Scientist: The starting design is a nanobody against protein E6 of human papillomavirus 4.

The target sequence is: MADGRPATLDDFCRRFDISFFDLRLTCIFCSHTVDLADLALFYLKKLSLVFRGNCYYACCSECLRLSALFEQENYFQCSIKAVHLEEIAQKKIKEICIRCICCLRLLDIVEKLDLLYSDETCYLIRGLWRGYCRNCIRKQ

The starting binder sequence is: QLQLVESGGGLVQAGGSLRLSCTASGSSMFMGWFRQGPGKEREFVAYIIGLNGRTYYADSVKGRFTISRDNAKNTLYLQMNSLKSEDTAVYYCAADGGVLSPEEVWGKGTRVTVSS

Computed backbone of the complex, before any changes:
């Protein structure tokens, strides 16, 4: 936590005095440069930079989708109906971080409430809750 | 709760070789090796990505160390060749979820001592 290395894109930009638009970060999975649109999505999804081999890496959106599938296949723990989520997590729904099972986007409060009121299923994967976001729910 | 158990450490002469093993109780997106030498901070050695098998190495070990994984056995290996005295350290196996879940799980470590 207090190791001095930035974990987020905005902290990285601030500490190295680099404009977001000048960022040149490589995807940890495919080694291609992550374009600005995908870096913006990386930032909005509040994902963590990876520091390996003295280099910082991000992740492009396509590899992120593939990694979501990998995590689902390898780290699935359980599924529950969303109506039980607050009791199990001991938190109110607005305080529970839920990511999309497909694209890993953070669900907003409206999407979380939709899970509750639509009798949707939530998935515990690698210790974190997943559910379908509004963009991915229709692609089933 | 992922558990990692290292083995294979020991005493070896400079120029020699050792193979470290790490048995995991399950799969992880990223698995790798770190080391901590006497009076030093823990440093990255190598890692392998579960998604595509890609490997990465610290500059100090490139060409001498090889990381590999046996997915059927959930076992991670570090082949260490041409060992130097500066490779003396406790070697730790680690696993994490990367950009999404950077929280690391660590093994207890295995000691490697390289003598002149």
């Amino acid at each position: 936590m207090a190791d001095g290395r930035p974990a987020t894109l905005d902290d990285f930009c601030r500490r190295f005095d680099i404009s977001f638009f000048d960022l040149r970060l490589t995807c940890i999975f495919c080694s291609h440069t992550v374009d600005l649109a995908d870096l913006a999505l990386f930032y909005l999804k509040k994902l963590s930079l990876v520091f390996r081999g003295n280099c910082y890496y991000a992740c492009c959106s396509e590899c992120l989708r593939l990694s979501a599938l990998f995590e689902q296949e390898n780290y699935f723990q359980c599924s529950i109906k969303a109506v039980h989520l607050e009791e199990i997590a001991q938190k109110k729904i607005k305080e529970i971080c839920i990511r999309c099972i497909c694209c890993l986007r953070l669900l907003d409060i409206v999407e979380k409430l939709d899970l509750l009121y639509s009798d949707e299923t939530c998935y515990l994967i690698r210790g974190l809750w997943r559910g379908y976001c509004r963009n991915c729910i229709r692609k089933q | 709760q992922l558990q990692l158990v290292e083995s294979g450490g020991g005493l070896v002469q400079a120029g020699g070789s050792l193979r470290l093993s790490c048995t995991a109780s399950g799969s992880s997106m990223f698995m790798g090796w770190f080391r901590q030498g006497p009076g030093k901070e823990r440093e990255f050695v190598a890692y392998i990505i579960g998604l595509n098998g890609r490997t990465y190495y610290a500059d100090s070990v490139k060409g001498r160390f090889t990381i590999s994984r046996d997915n059927a056995k959930n076992t991670l290996y570090l082949q260490m060749n041409s060992l130097k005295s500066e490779d003396t350290a406790v070697y730790y196996c680690a696993a994490d979820g990367g950009v999404l879940s950077p929280e690391e799980v660590w093994g207890k470590g295995t000691r490697v001592t390289v003598s002149s």

How does it sit on the target?

Colleague: Binder residues M29, F30, I49 and L51 cover a hydrophobic patch around target I28, F29 and F70. Binder Y47 and D96 meet target R52, while binder V99, L100 and P102 lie around target L47 and S48. Numbering is sequential along each chain, not an antibody scheme. All structures and binding effects here are computed, not measured.

Scientist: Is the R54H variant a better binder than the starting design?

Colleague: No, they're predicted to be on par. Binder R54 hydrogen-bonds to target S31, whereas histidine bonds to the backbone of target F29 and rests against C30. One polar contact seems to substitute for another, and the starting design remains the running best.

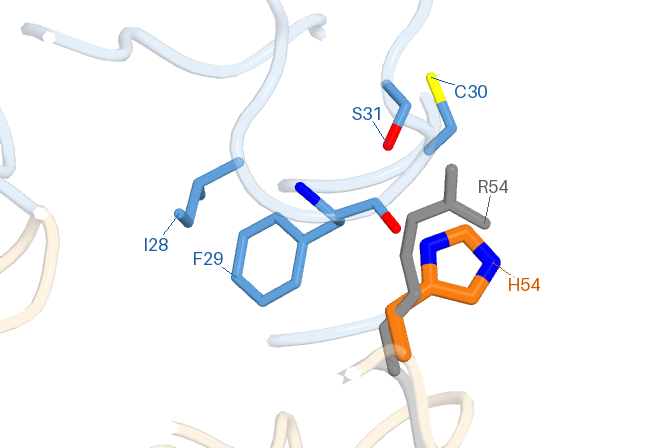
Binder R54H, with the old side chain gray, the new one orange, and target I28, F29, C30 and S31 blue. These views use one predicted model apiece and draw its polar contacts as dashes; some don't hold up in repeat predictions, and the text doesn't count them.

Scientist: Is binding gained or reduced with V99I?

Colleague: Neither; predicted binding is about unchanged. Both residues make a backbone hydrogen bond with target S48 and touch target V50. Isoleucine trades target F42 for C59 and L64, apparently an even exchange of hydrophobic contacts, so valine stays.

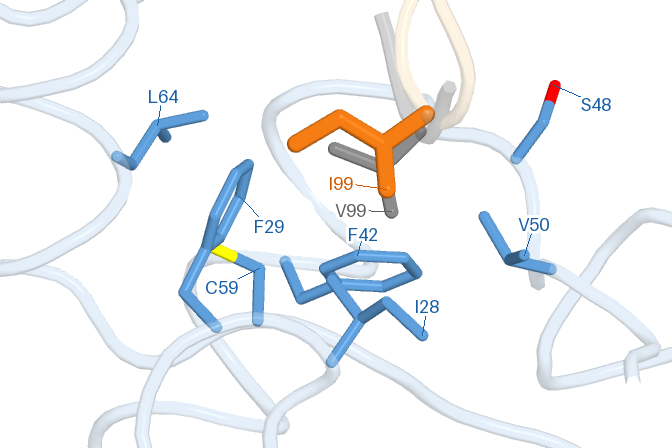
Binder V99I among target F42, S48, V50, C59 and L64.

Scientist: Would you call the F30V variant a stronger or weaker binder?

Colleague: Weaker, by prediction, so F30 stays. Its ring lies against target I28 and F29, and the much smaller valine may not reach them. That is an inference, because the variant cannot be placed reliably on the target.

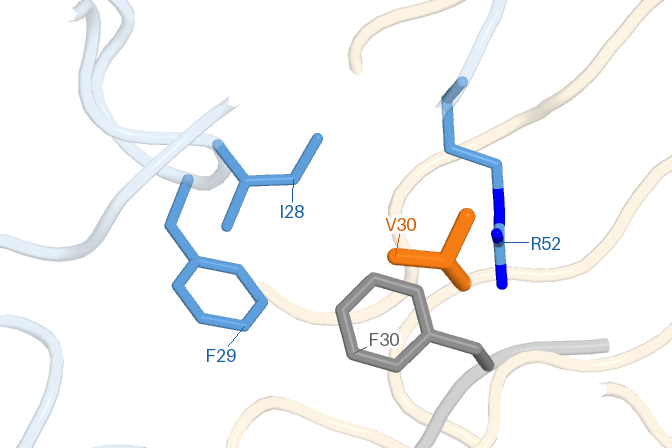
Binder F30V near target I28, F29 and R52.

Scientist: Does Y47D impair binding?

Colleague: No, it greatly improves predicted binding and becomes the running best. Binder Y47 leans on target I28 and R52. Aspartate gives up I28 but forms a salt bridge with R52. A second carboxylate, alongside binder D96, probably suits that positively charged arginine better than a neutral ring does.

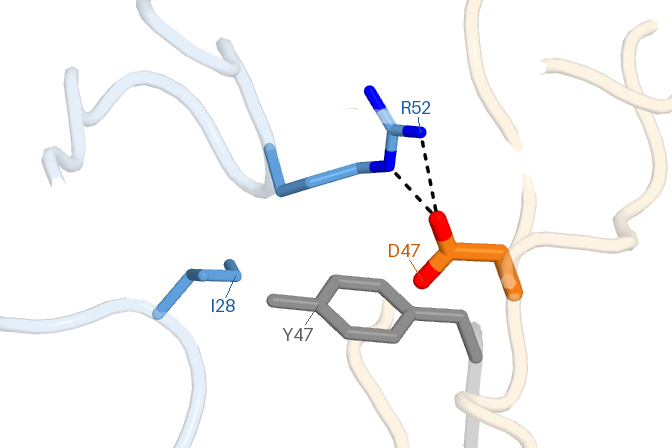
Binder Y47D beside target I28 and R52.

Scientist: Is V99L better than this running best?

Colleague: No, the prediction is that it's probably poorer, so valine stays. Leucine keeps valine's contacts with target F42 and S48 and adds F29, V50 and C59. However, binder F44 and Y56 lose touch with target R52, so the extra packing may come at a cost elsewhere.

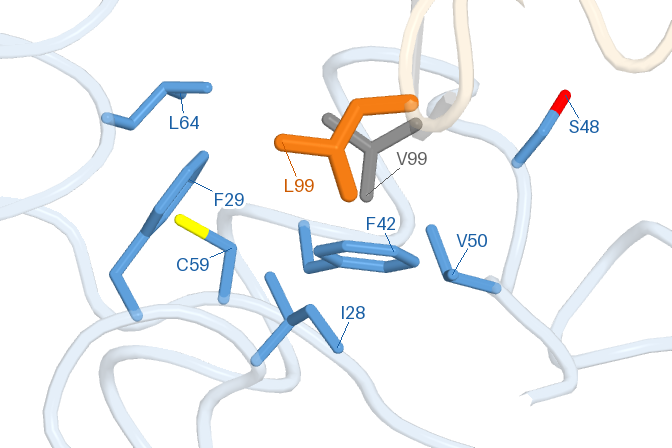
Binder V99L among target F29, F42, S48, V50 and C59.

Scientist: Is binding gained or reduced with I49Y?

Colleague: Sharply reduced in the prediction, and I49 is retained. The isoleucine nestles against target I28 and F29. Tyrosine may be too bulky there, though the variant has no dependable modelled position from which to confirm that.

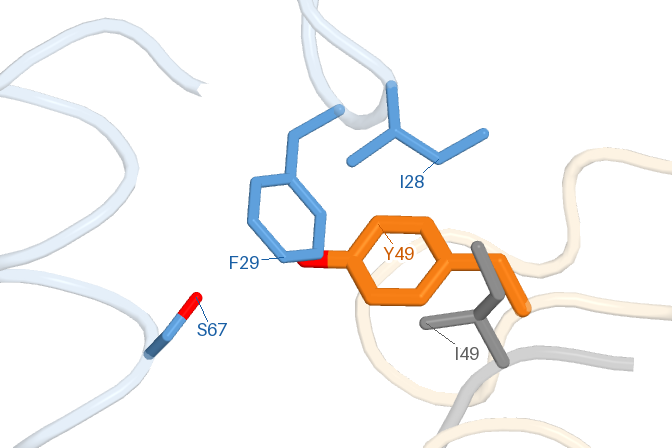
Binder I49Y near target I28, F29 and S67.

Scientist: Would L51F make a stronger or weaker binder?

Colleague: Neither; it's expected to be comparable, so leucine stays. In the running best, binder L51 touches target F29, L66, S67 and F70. Phenylalanine keeps all but S67, suggesting that this largely hydrophobic patch accepts a ring without rewarding it.

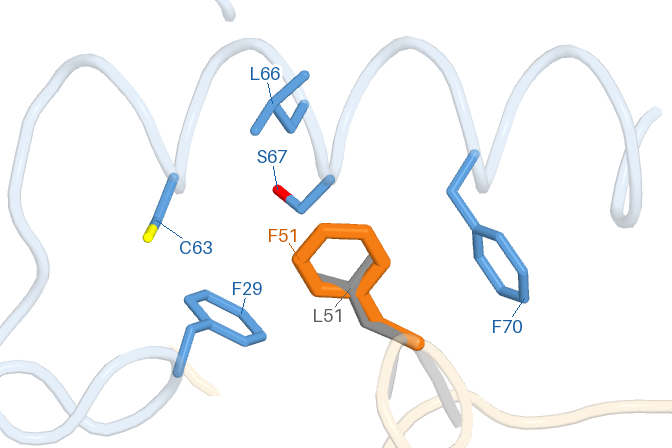
Binder L51F against target F29, L66, S67 and F70.

Scientist: Does D96Y impair binding?

Colleague: Yes, predicted binding is severely impaired, and D96 stays. Its salt bridge with target R52 disappears, and tyrosine finds no lasting contact in return. Binder D47 also stops packing against that arginine. The acid at position 96 appears to help hold this region together.

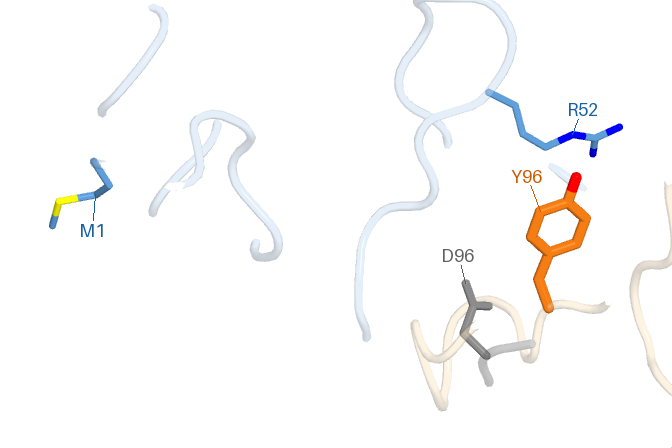
Binder D96Y with target M1 and R52.

Scientist: Is the L51M variant a better binder than the running best?

Colleague: Yes, it's predicted to be better, and M51 joins D47 in the running best. Methionine touches the same target residues as leucine, F29, L66, S67 and F70, so the contacts don't explain the gain. Its flexible, unbranched chain may simply fit them more comfortably.

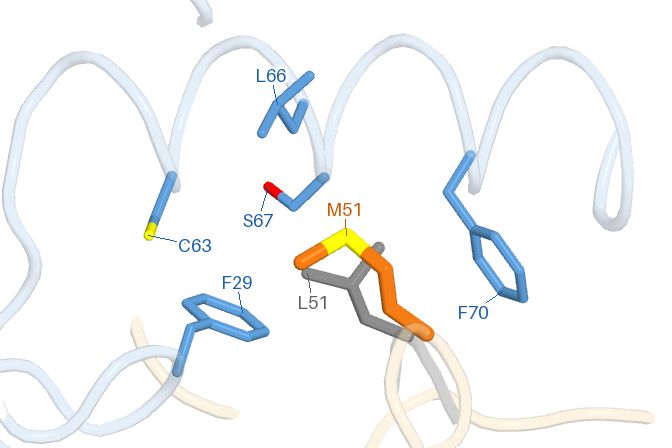
Binder L51M against target F29, L66, S67 and F70.

Scientist: With M51 in place, is binding gained or reduced with V99L?

Colleague: Neither; this time computed binding is about unchanged, and valine stays. Leucine again adds target F29, V50 and C59 to valine's contacts, while binder F44 again leaves target R52. Touching more of the target need not improve a design.

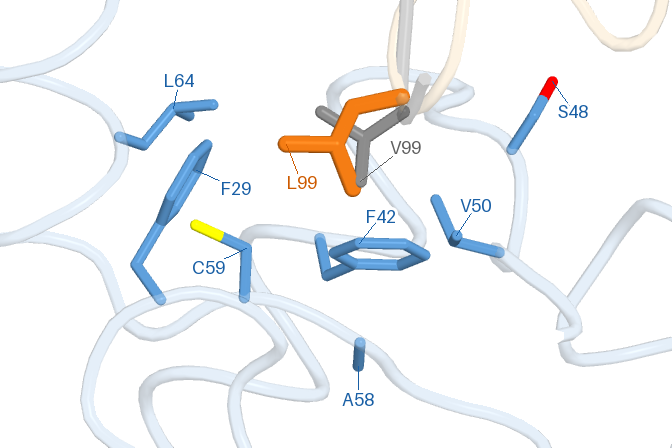
Binder V99L with target F29, F42, S48, V50 and C59.

Scientist: Would S27F give a stronger or weaker binder?

Colleague: Weaker, as modelled, so serine stays. Binder S27 touches target Y75, and phenylalanine reaches target F70 as well. Meanwhile, binder M29 loses target E71 and binder F44 loses target R52, so accommodating the ring may disturb other contacts.

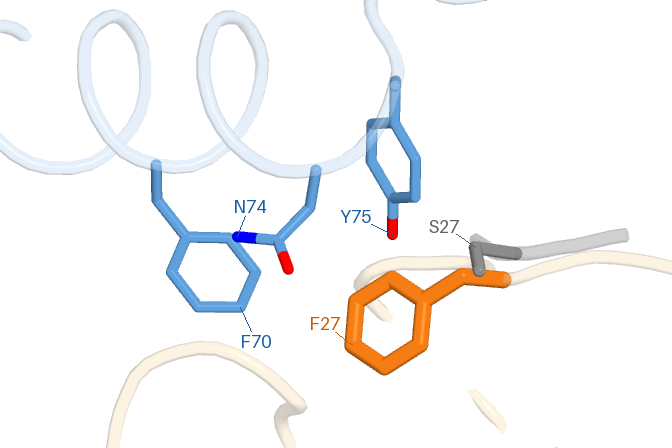
Binder S27F near target F70, N74 and Y75.

Scientist: Does restoring the tyrosine with D47Y impair binding?

Colleague: Yes, predicted binding falls a long way, so D47 is kept. Tyrosine still lies against target R52 and even hydrogen-bonds to it, but the salt bridge is gone. Both directions of this substitution now suggest that a neutral hydrogen bond cannot replace the charge pairing.

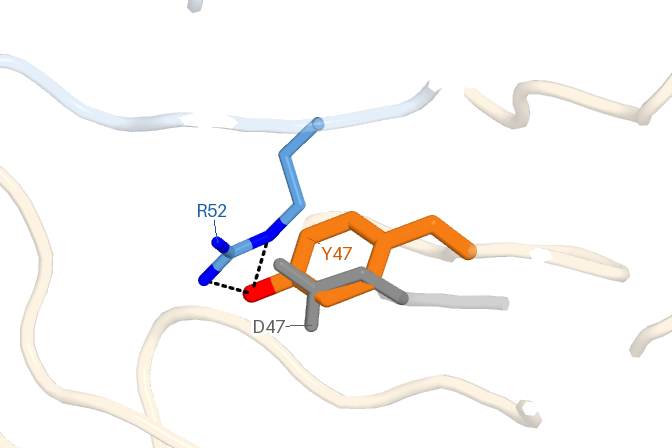
Binder D47Y beside target R52.

Scientist: Is the binder's N52L variant better than the running best?

Colleague: No, it's predicted to be poorer, and asparagine stays. Binder N52 hydrogen-bonds to the backbone of target F29. Leucine is similar in size and touches the same residue, but its side chain cannot make that bond, which likely accounts for the loss.

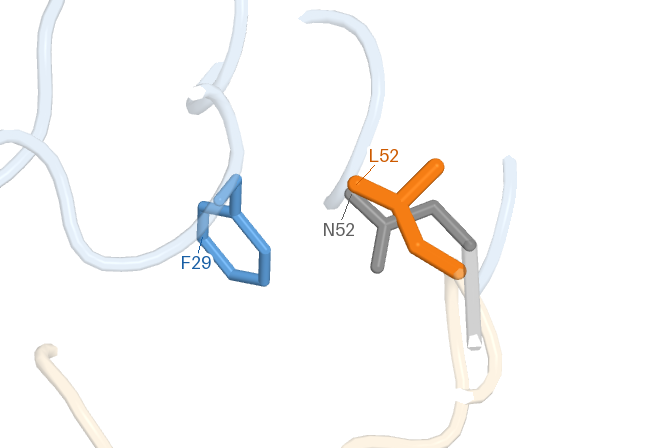
Binder N52L beside target F29.

Scientist: Is binding gained or reduced with M51V?

Colleague: Greatly reduced, by prediction, so M51 remains. Valine keeps target F29 and F70 but loses L66 and S67. Since leucine, phenylalanine and methionine all extend further and avoid such a drop, this position seems to need reach as well as hydrophobicity.

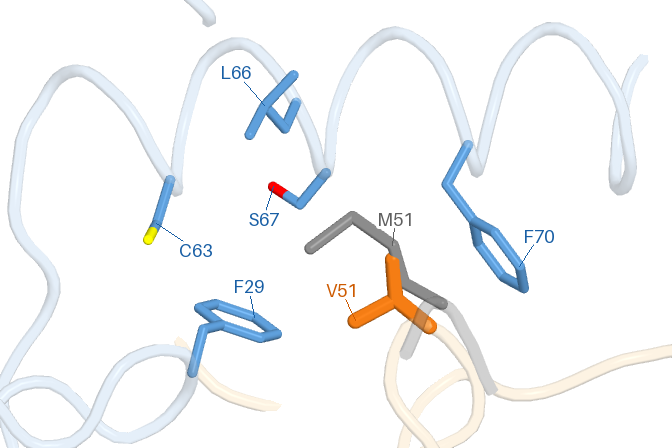
Binder M51V with target F29, L66, S67 and F70.

Scientist: Would you call the G97Q variant stronger or weaker?

Colleague: Neither; its computed binding is comparable, and glycine stays. Binder G97 only grazes target R126, whereas glutamine bonds to it through both backbone and side chain. Losses elsewhere may offset this, including the backbone hydrogen bond from binder S28 to target Y75.

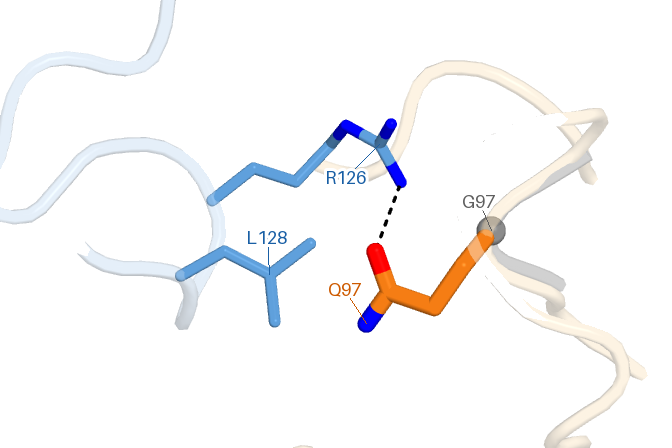
Binder G97Q near target R126 and L128.

Scientist: Does G50I impair binding?

Colleague: No, it improves predicted binding, and I50 joins D47 and M51 in the running best. Glycine hardly meets target F70, while isoleucine settles against the ring, plausibly burying more hydrophobic surface. Binder S27 and M29 also gain contact with target R126, which may contribute.

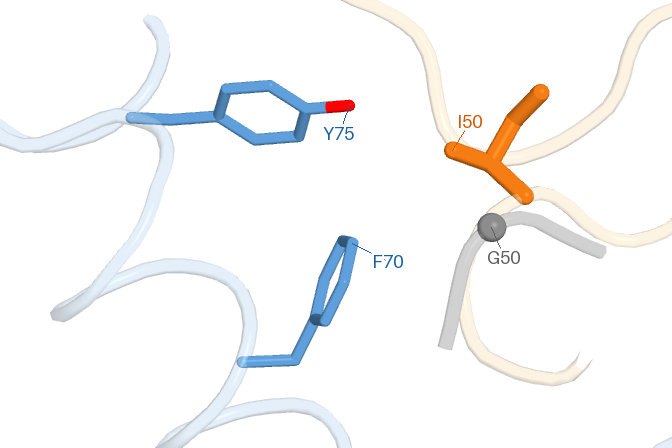
Binder G50I beside target F70 and Y75.

Scientist: Is P102S better than that running best?

Colleague: No, it's probably poorer according to the prediction, so proline stays. Binder P102 rests against target S48, and serine makes a backbone hydrogen bond there instead. Neighbouring binder S101 loses its hydrogen bond to target R126, so proline's rigidity may help position this loop.

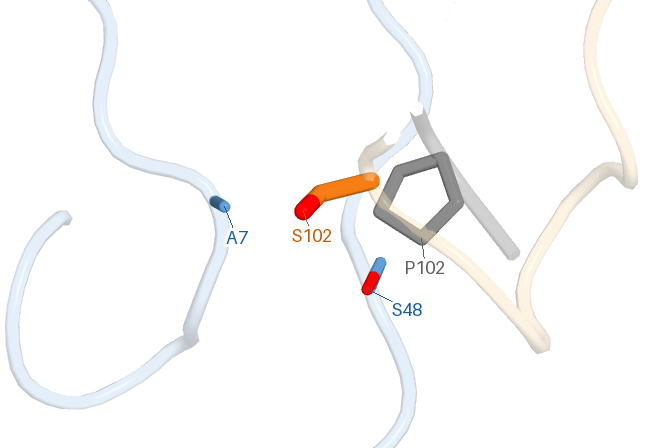
Binder P102S near target A7 and S48.

Scientist: Which design is best overall?

Colleague: The one carrying Y47D, G50I and L51M, which is predicted to bind far better than the starting design, with a confidently modelled interface.

Its sequence is: QLQLVESGGGLVQAGGSLRLSCTASGSSMFMGWFRQGPGKEREFVADIIIMNGRTYYADSVKGRFTISRDNAKNTLYLQMNSLKSEDTAVYYCAADGGVLSPEEVWGKGTRVTVSS

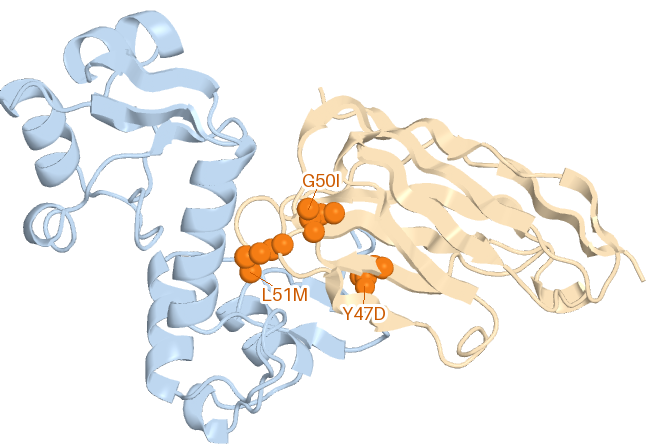
The whole final complex, with the target pale blue, the binder pale orange, and the side chains changed by Y47D, G50I and L51M as orange spheres.

Scientist: What does this target want from a binder?

Colleague: The predictions favor aspartates at binder positions 47 and 96, both pairing with target R52. Across target I28, F29 and F70, they favor hydrophobic side chains of suitable shape: phenylalanine at binder position 30, isoleucines at 49 and 50, and a long, flexible methionine at 51. They also favor binder N52 for its hydrogen bond to the target backbone, and probably proline at 102.

They argue against tyrosine at binder positions 47, 49 or 96, shrinking 30 or 51 to valine, phenylalanine at 27, and leucine at 52. Valine is enough at 99, and neither histidine at 54 nor glutamine at 97 brings a predicted gain. Matching charge and shape appears to count for more than adding contacts.